# Reshaping a minibinder against a BFN domain

The starting design was a 66-residue minibinder, two helices joined by a loop, set against a BFN domain-containing protein from unclassified Bacteroidota.

Target: MGRKALNIIGISSSNSQHNTFALILGIKDTDMRIPIIIGAYEAQAIAIELEGMSPSRPLTHDLVKNLLNSFDIIVTEVCINRFSQGVFYSIVKLSNGDKNIEVDSRTSDAIAIAVRFKCPIYAEDDVIKQSAMKEEKEEESDNDFIEKEDHTGTMSLGELEEYLEELIAQENYEEASRVRDEIKRLKEES

Starting design: QDALYRYEIRRFIDRLPILAFVLGQFMNDPDYTPEEKEEEKRKMGKRKREVKEEMREFMREYREQQ

Structure prediction before any mutation:
Amino acid sequence: MGRKALNIIGISSSNSQHNTFALILGIKDTDMRIPIIIGAYEAQAIAIELEGMSPSRPLTHDLVKNLLNSFDIIVTEVCINRFSQGVFYSIVKLSNGDKNIEVDSRTSDAIAIAVRFKCPIYAEDDVIKQSAMKEEKEEESDNDFIEKEDHTGTMSLGELEEYLEELIAQENYEEASRVRDEIKRLKEES
Amino acid sequence: QDALYRYEIRRFIDRLPILAFVLGQFMNDPDYTPEEKEEEKRKMGKRKREVKEEMREFMREYREQQ
Repeated sequence: MGRKALNIIGISSSNSQHNTFALILGIKDTDMRIPIIIGAYEAQAIAIELEGMSPSRPLTHDLVKNLLNSFDIIVTEVCINRFSQGVFYSIVKLSNGDKNIEVDSRTSDAIAIAVRFKCPIYAEDDVIKQSAMKEEKEEESDNDFIEKEDHTGTMSLGELEEYLEELIAQENYEEASRVRDEIKRLKEES
Repeated sequence: QDALYRYEIRRFIDRLPILAFVLGQFMNDPDYTPEEKEEEKRKMGKRKREVKEEMREFMREYREQQ
């Protein structure tokens, strides 16, 4: 009965929208992934730390870190130790140098804390067996037809890639997503 | 077919909407003053530009290695 180390791959918003976020955890040295649905506040907390940003005021998970540090308590690791009925459960391990304590936590909060303490993240083998999936070696594409603007429907692959850069520069991310999917479709037709 | 290129471009593209969402959370937070909100906007603008430049460098390197 063992466990595996995880790394954070990233956060994705899904096509179903309404602030639905998937936290993608990778099992180290494998192509296996654990997708965990998280809420908006936890997505914010994780994303800002992953990008190396510091908010002007502490967010909830920054406050948690500050409170623990005020008493010389650190988080030594986080472990996703149970998966039941679509729900992930986690343990946060604390130490003050003398005592070691385990605290139950929602996994989204545990990860937001782990990234701030820069501690290892693990999952027990039972959780991995029940929840992990192999990353497809093929492309990450929507199979939906994208309603294309007339000019994008006649553009070459190179032109679409330049247009994508322009859309991102203009912060037109909805259209950028459509163009990205068209680029993927064109590469698959060759 | 280069699966690494497509994977990395998707990672860059997915990061930008998340950063925009994070900024929106700050802009709607009643515990931030207008001055603090402007500072978060400035920091986010800088971070978005850095991400875009990272993507451009990746795309340039990919084309040079083709």

The binder's first helix lay across the target's Ile11, Phe21, Gln44 and Glu51, while its loop and second helix met the target loop from Met53 to Arg57. Both helices also reached the target's Ile168. All structures and outcomes here were computed, not measured.

Each variant was built on the current lead, the best design to that point. Swapped residues are the binder's, and the partners they touch are the target's.

## 1. Y5R, E36D and K48Q

Tyr5 hydrogen-bonded to Glu161, Glu36 rested against Ser56 and Arg57, and Lys48 formed a salt bridge with Glu171. With these swaps, the variant was predicted to bind much like the starting design, which remained the lead. Asp36 kept only Ser56, while Arg5 and Gln48 had no lasting partners, suggesting that the lost contacts were dispensable.

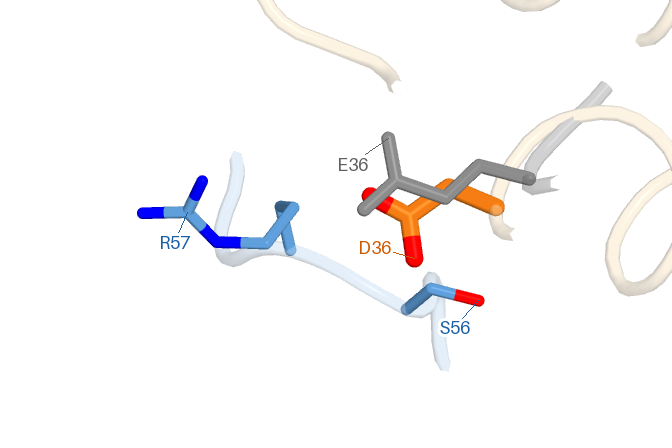
E36D beside target Ser56 and Arg57, with the old side chain gray, the new one orange and target residues blue. These views use one predicted model apiece and draw its polar contacts as dashes; the discussion ignores those that don't recur across predictions.

## 2. R11F and F26M

Arg11 grazed Ile9, and Phe26 lay against Ile48 and Pro55. With R11F and F26M, the modelled association seemed to hold, and the lead stayed. Phe11 settled onto Ile9 and Gly10, while Met26 kept only Ile48, so gains and losses may have cancelled.

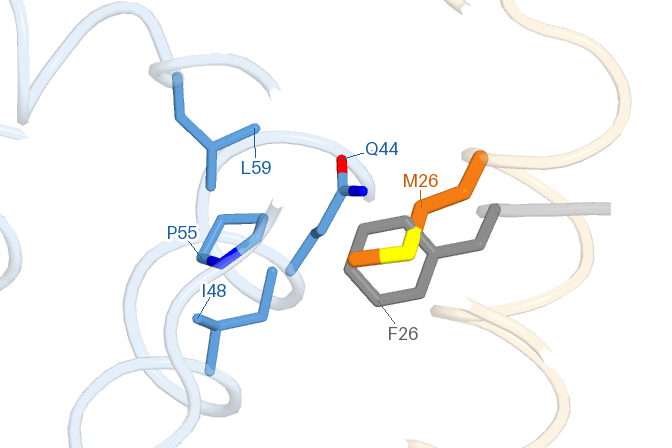
F26M with target Gln44, Ile48, Pro55 and Leu59.

## 3. I18V, Q25M and N28R

Ile18 touched Ile11 and Phe21, Gln25 touched Gln44, and Asn28 had no regular partner. When these swaps went in, predicted affinity rose, and the variant became the current lead. In a shifted pose, Val18 kept target Phe21, Arg28 remained free, and Met25 spread over Ala40, Tyr41 and Gln44. Methionine's flexible, nonpolar chain plausibly suited that helical surface, although no swap was tested alone.

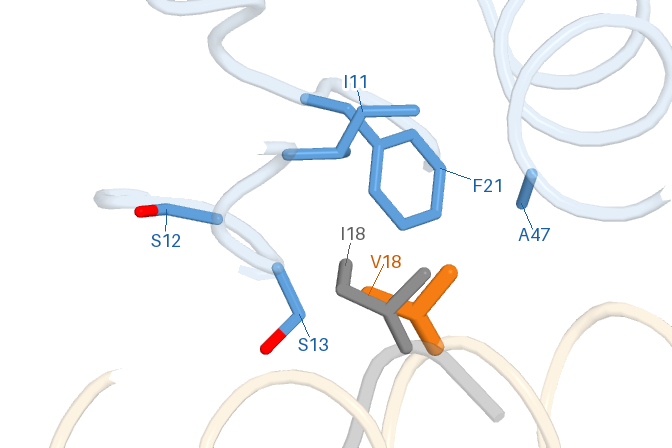
I18V with target Ile11, Ser12, Phe21 and Ala47.

## 4. F21I, E39D, K43D and R47H

Binder Phe21 sat against target Asn19, Phe21 and Ala40, and Glu39 brushed Ser56. Lys43 hydrogen-bonded to the Ser54 backbone, while Arg47 touched Met53 and paired with Glu51. Relative to the current lead, these swaps greatly weakened the predicted association and were discarded. No reliable pose emerged. Losing an aromatic ring and two positive side chains together may have removed too much support.

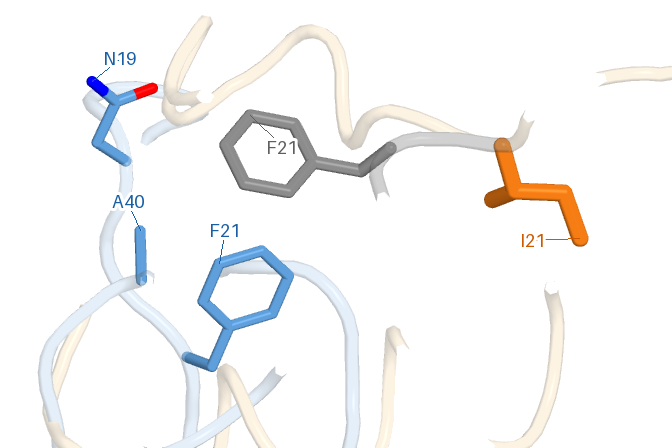
F21I, overlaid on the earlier pose, with target Asn19, Phe21 and Ala40.

## 5. R6A, Y7F, R11Y and E40K

Arg6 had no steady partner, Tyr7 skimmed Ile9, Arg33 and Glu135, and Arg11 skimmed the stretch from Ile9 to Ser12. Glu40 touched Pro55 and hydrogen-bonded to Ser56. The variant ended up a far weaker predicted binder and was dropped. Its placement was uncertain, but lysine cannot accept hydrogen bonds as glutamate does, making E40K one suspect.

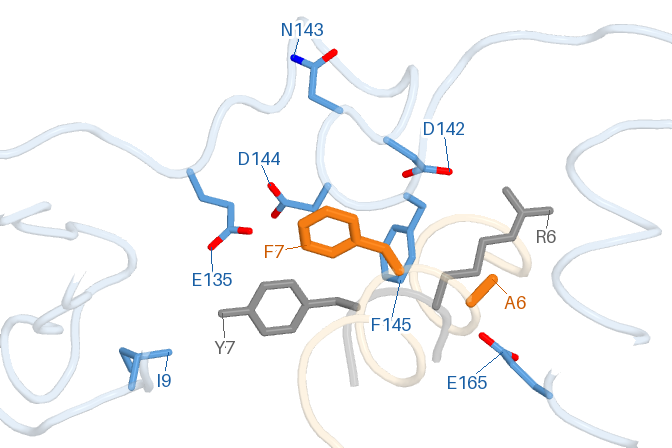
Y7F and R6A, overlaid on the earlier pose, with target residues including Ile9, Glu135 and Glu165.

## 6. P17E and K48M

Neither Pro17 nor Lys48 held a steady contact in the current lead. With P17E and K48M, the modelled association seemed to improve, and both were carried forward. The pose moved and Glu17 hydrogen-bonded to Ser13, while Met48 found no partner. Removing a mid-helix proline, which lacks a backbone amide hydrogen, may also have steadied the helix.

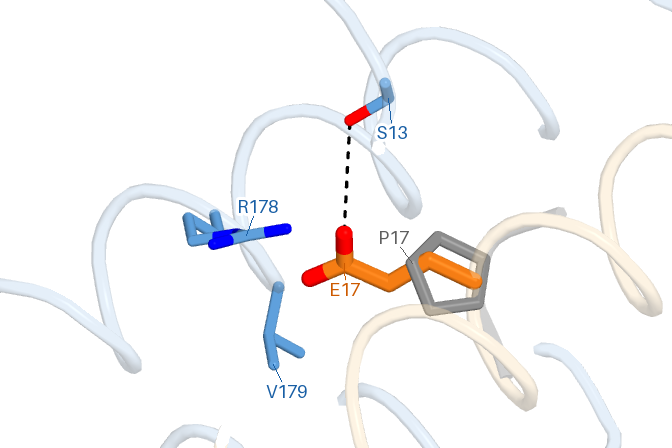
P17E, with the old binder overlaid on the new pose, near target Ser13, Arg178 and Val179.

## 7. D14E, E40N, G45K and V51A

Asp14 hydrogen-bonded to Ser12, and Glu40 engaged Pro55 and Ser56. Gly45 had no partner, and Val51 grazed Glu51. When these swaps were made, predicted affinity rose, giving a new lead. Glu14 rested on Ser12 without the hydrogen bond, while Asn40 preserved glutamate's contacts and added Met53. As the pose adjusted, binder Ile13, Val18 and Phe26 gained target Ile168, Ser12 and Met53, respectively. Lys45 and Ala51 made no lasting contacts, but both favor helices more than their predecessors and may have helped indirectly.

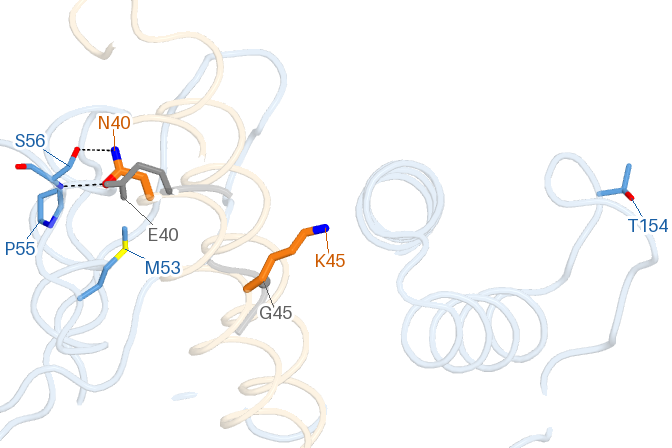
E40N and G45K with target Met53, Pro55, Ser56 and Thr154.

## 8. D31Y and M48T

Asp31 hydrogen-bonded through its backbone to Arg57, and Met48 had no partner. Relative to the current lead, the pair sharply weakened the predicted association and was not kept. Neither new residue engaged the target. Since tyrosine has the same backbone, the lost bond might reflect a reshaped loop; threonine is also a poorer helix former.

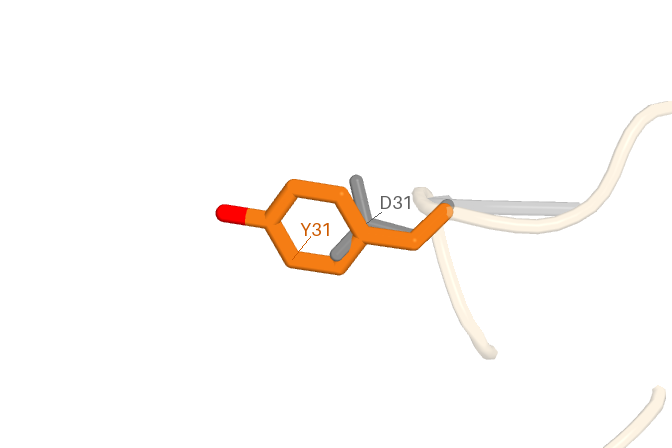
D31Y, with the old binder overlaid on the new pose and no target residue near enough to draw.

## 9. L19I and E36L

Leu19 leaned on Glu51, and Glu36 on Ser56 and Arg57. The variant came out a much weaker binder in the prediction and was set aside. Both new residues kept those partners, and Leu36 added a backbone hydrogen bond to Ser56. However, the pose shifted, and binder Ile13, Val18 and Asn40 lost their recently gained contacts, which may explain the decline.

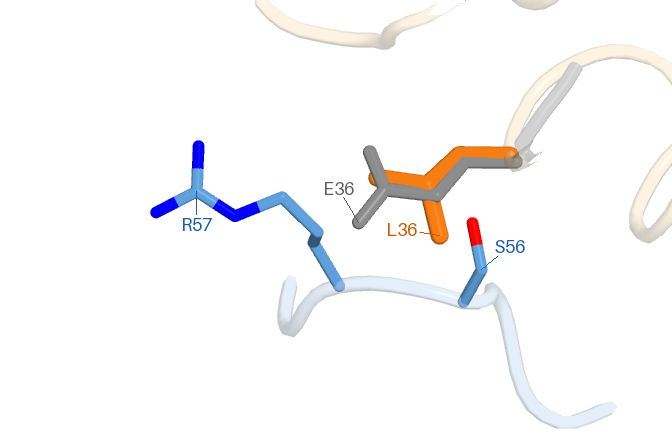
E36L, with the old binder overlaid on the new pose, beside target Ser56 and Arg57.

## 10. A3V, R15F and A20I

Ala3 brushed Glu138, Arg15 formed a salt bridge with Glu51, and Ala20 was unengaged. With these swaps, the modelled association seemed to deteriorate severely, so the lead stood. Val3 and Ile20 added nothing, while Phe15 lay against Glu51 and binder Leu19 lost it. Trading the carboxylate's charged partner for a nonpolar ring was probably costly.

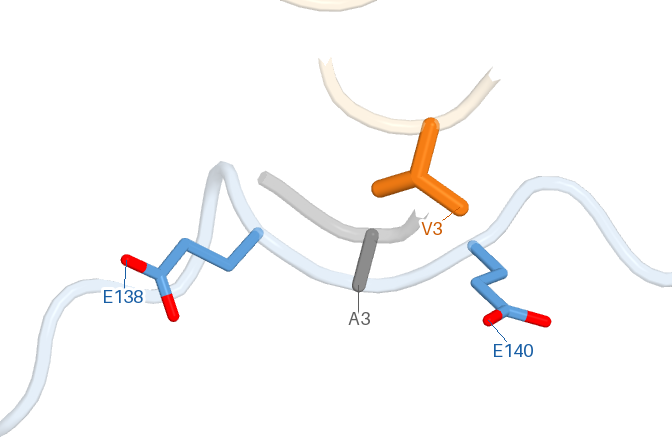
A3V with target Glu138 and Glu140.

## 11. M25S and N40Y

Met25 covered Ala40, Tyr41 and Gln44, while Asn40 touched Met53 and Pro55 and hydrogen-bonded to Ser56. When both were swapped, predicted affinity fell steeply, and the variant was rejected. In an altered pose, Ser25 scarcely reached Gln44, and Tyr40 exchanged the Ser56 bonds for one to the Met53 backbone. Serine was probably too small for its site, and tyrosine too long.

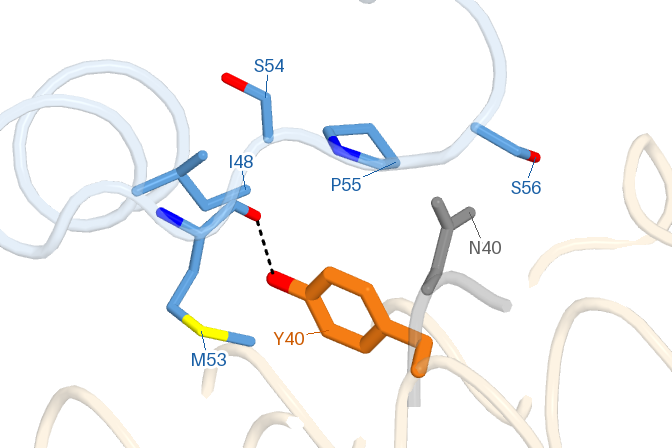
N40Y with target Ile48 and the loop from Met53 to Ser56.

## 12. R15M, M44D and K52S

Arg15 paired with Glu51, Met44 lay on Met53, and Lys52 on Tyr173. Relative to the current lead, these swaps greatly weakened the predicted association and were abandoned. No pose could be trusted. Methionine could not replace the salt bridge, and aspartate was presumably a poor neighbor for the nonpolar target Met53.

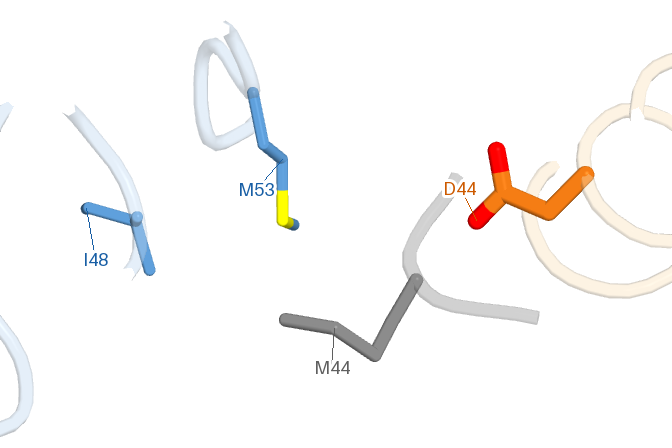
M44D, overlaid on the earlier pose, with target Ile48 and Met53.

## 13. E17Q and L19F

In the current lead, Glu17 formed a salt bridge with Arg180, and Leu19 touched Glu51. The variant ended up a weaker predicted binder and was not retained. Phe19 still met Glu51, but neutral Gln17 hydrogen-bonded to Ser177 instead of Arg180. The lost charge pairing was a plausible cause, though the larger ring could have contributed.

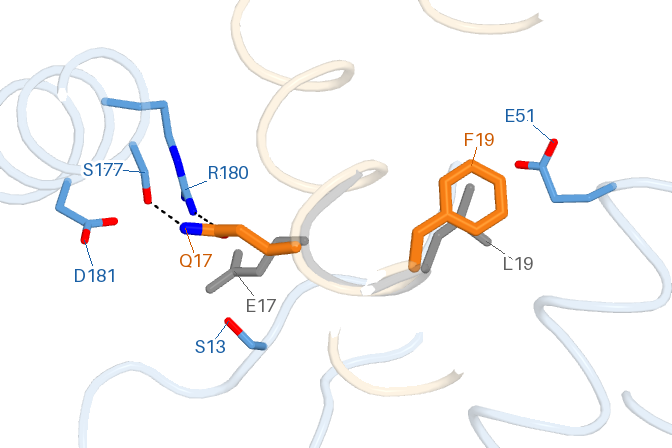
E17Q and L19F, with the old binder overlaid on the new pose, near target Glu51, Ser177 and Arg180.

## 14. R6F, M25W, N40E and M44F

Arg6 was free, Met25 covered Ala40, Tyr41 and Gln44, Asn40 engaged Met53, Pro55 and Ser56, and Met44 touched Met53. With these swaps, the modelled association seemed to deteriorate badly, leaving the lead unchanged. Phe6 found no partner, Trp25 lost Tyr41, and Glu40 lost Met53, while Phe44 gained Ile48. Glutamate had served at position 40 before, so the bulky rings at 25 and 44 were likelier causes of the shifted pose.

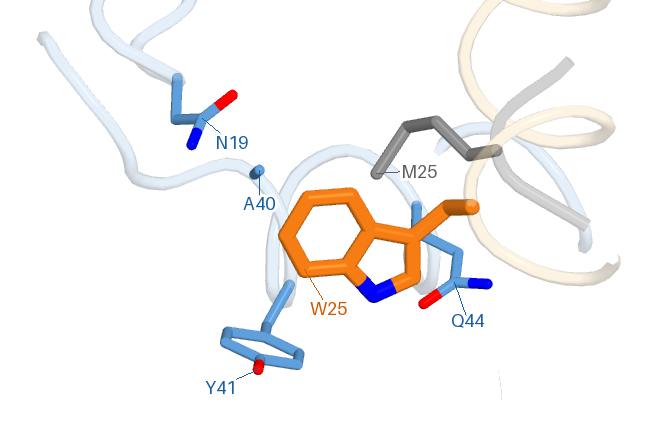
M25W with target Asn19, Ala40, Tyr41 and Gln44.

## 15. R11H, I13A, L19N and Y32H

Arg11 touched Gly10, Ile13 touched Ile168, and Leu19 touched Glu51. Tyr32 lay along Arg57 and hydrogen-bonded to its backbone. When these swaps were introduced, predicted affinity fell sharply, and none was kept. The binder could not be placed with confidence, perhaps because smaller side chains loosened several sites at once.

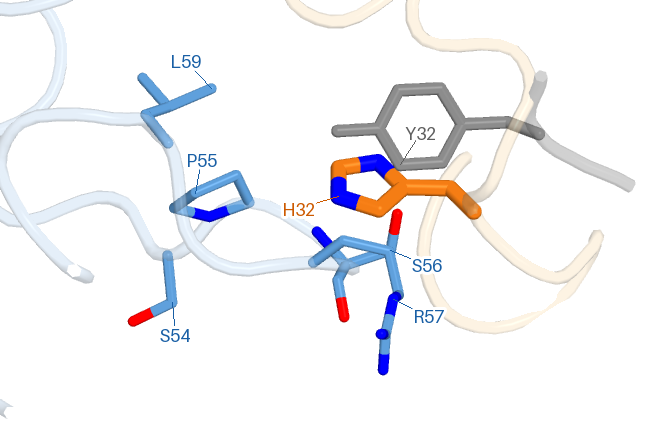
Y32H with target Ser54 to Arg57 and Leu59.

## 16. A20V, F21T and V22T

Ala20 was unengaged, binder Phe21 met target Phe21 and Ala40, and Val22 met Gln44. Relative to the current lead, these swaps weakened the predicted association and were dropped. The binder moved, bringing Val20 onto Leu167 and Glu171. Thr22 kept Gln44, but Thr21 lost Ala40, and binder Glu17 lost its salt bridge. Small, polar threonine probably replaced the aromatic ring poorly.

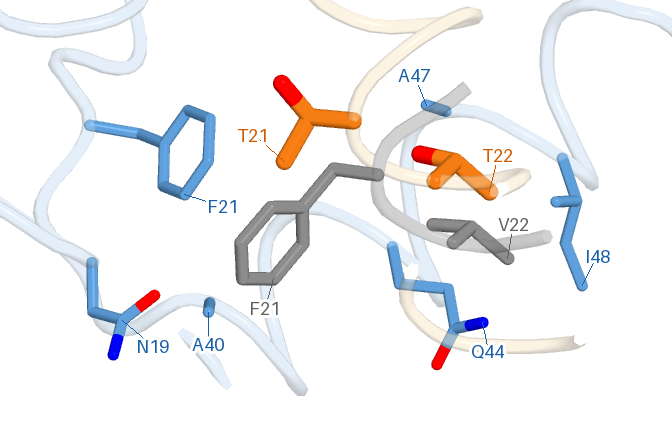
F21T and V22T with target residues including Phe21, Ala40 and Gln44.

## 17. R15K, L16F and V18Y

Arg15 paired with Glu51, Leu16 grazed Ile168, and Val18 nestled against Ile11, Ser12 and Phe21. The variant came out a far weaker predicted binder, and the lead stood. Phe16 reached Leu164, Leu167 and Ile168, and Tyr18 hydrogen-bonded to Glu51, but Lys15 held no partner. The rings may have displaced the helix, as the salt bridges to both Glu51 from position 15 and Arg180 from position 17 disappeared.

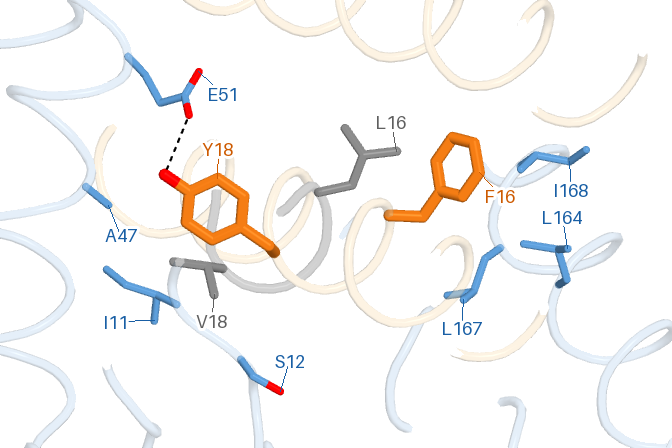
V18Y and L16F with target residues including Ile11, Glu51, Leu164 and Ile168.

## What the target favored

Variant 7 was the best design overall, with a confidently modelled interface and far better predicted binding than the start. It carried D14E, P17E, I18V, Q25M, N28R, E40N, G45K, K48M and V51A.

Final design: QDALYRYEIRRFIERLEVLAFVLGMFMRDPDYTPEEKEENKRKMKKRMREAKEEMREFMREYREQQ

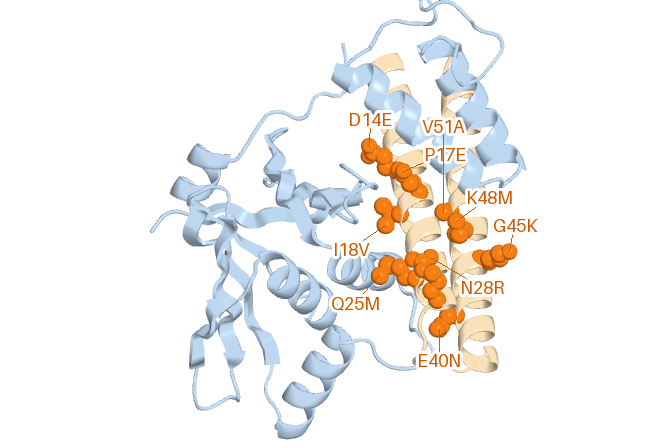
The final complex, with the target pale blue, the binder pale orange and side chains that differ from the start as orange spheres.

Because swaps came in groups, preferences at single positions remain inferences. On the binder's first helix, the predictions favored compact valine at 18, phenylalanine at 21 and flexible methionine at 25, covering the target's Ile11, Phe21, Ala40 and Tyr41. Beside these, they favored arginine at 15 and leucine at 19 against target Glu51, and glutamate at 17 opposite target Arg180.

Around the target's Met53 to Arg57 loop, the predictions favored nonpolar side chains at binder positions 26 and 44, and hydrogen bonds from binder Asp31, Tyr32, Asn40 and Lys43, with binder Arg47 also holding target Glu51. They disfavored variants that replaced Arg15, even with lysine, removed the ring at 21, or put bulky aromatics at 18, 25 or 40. New contacts did not pay when the binder shifted and gave up established ones.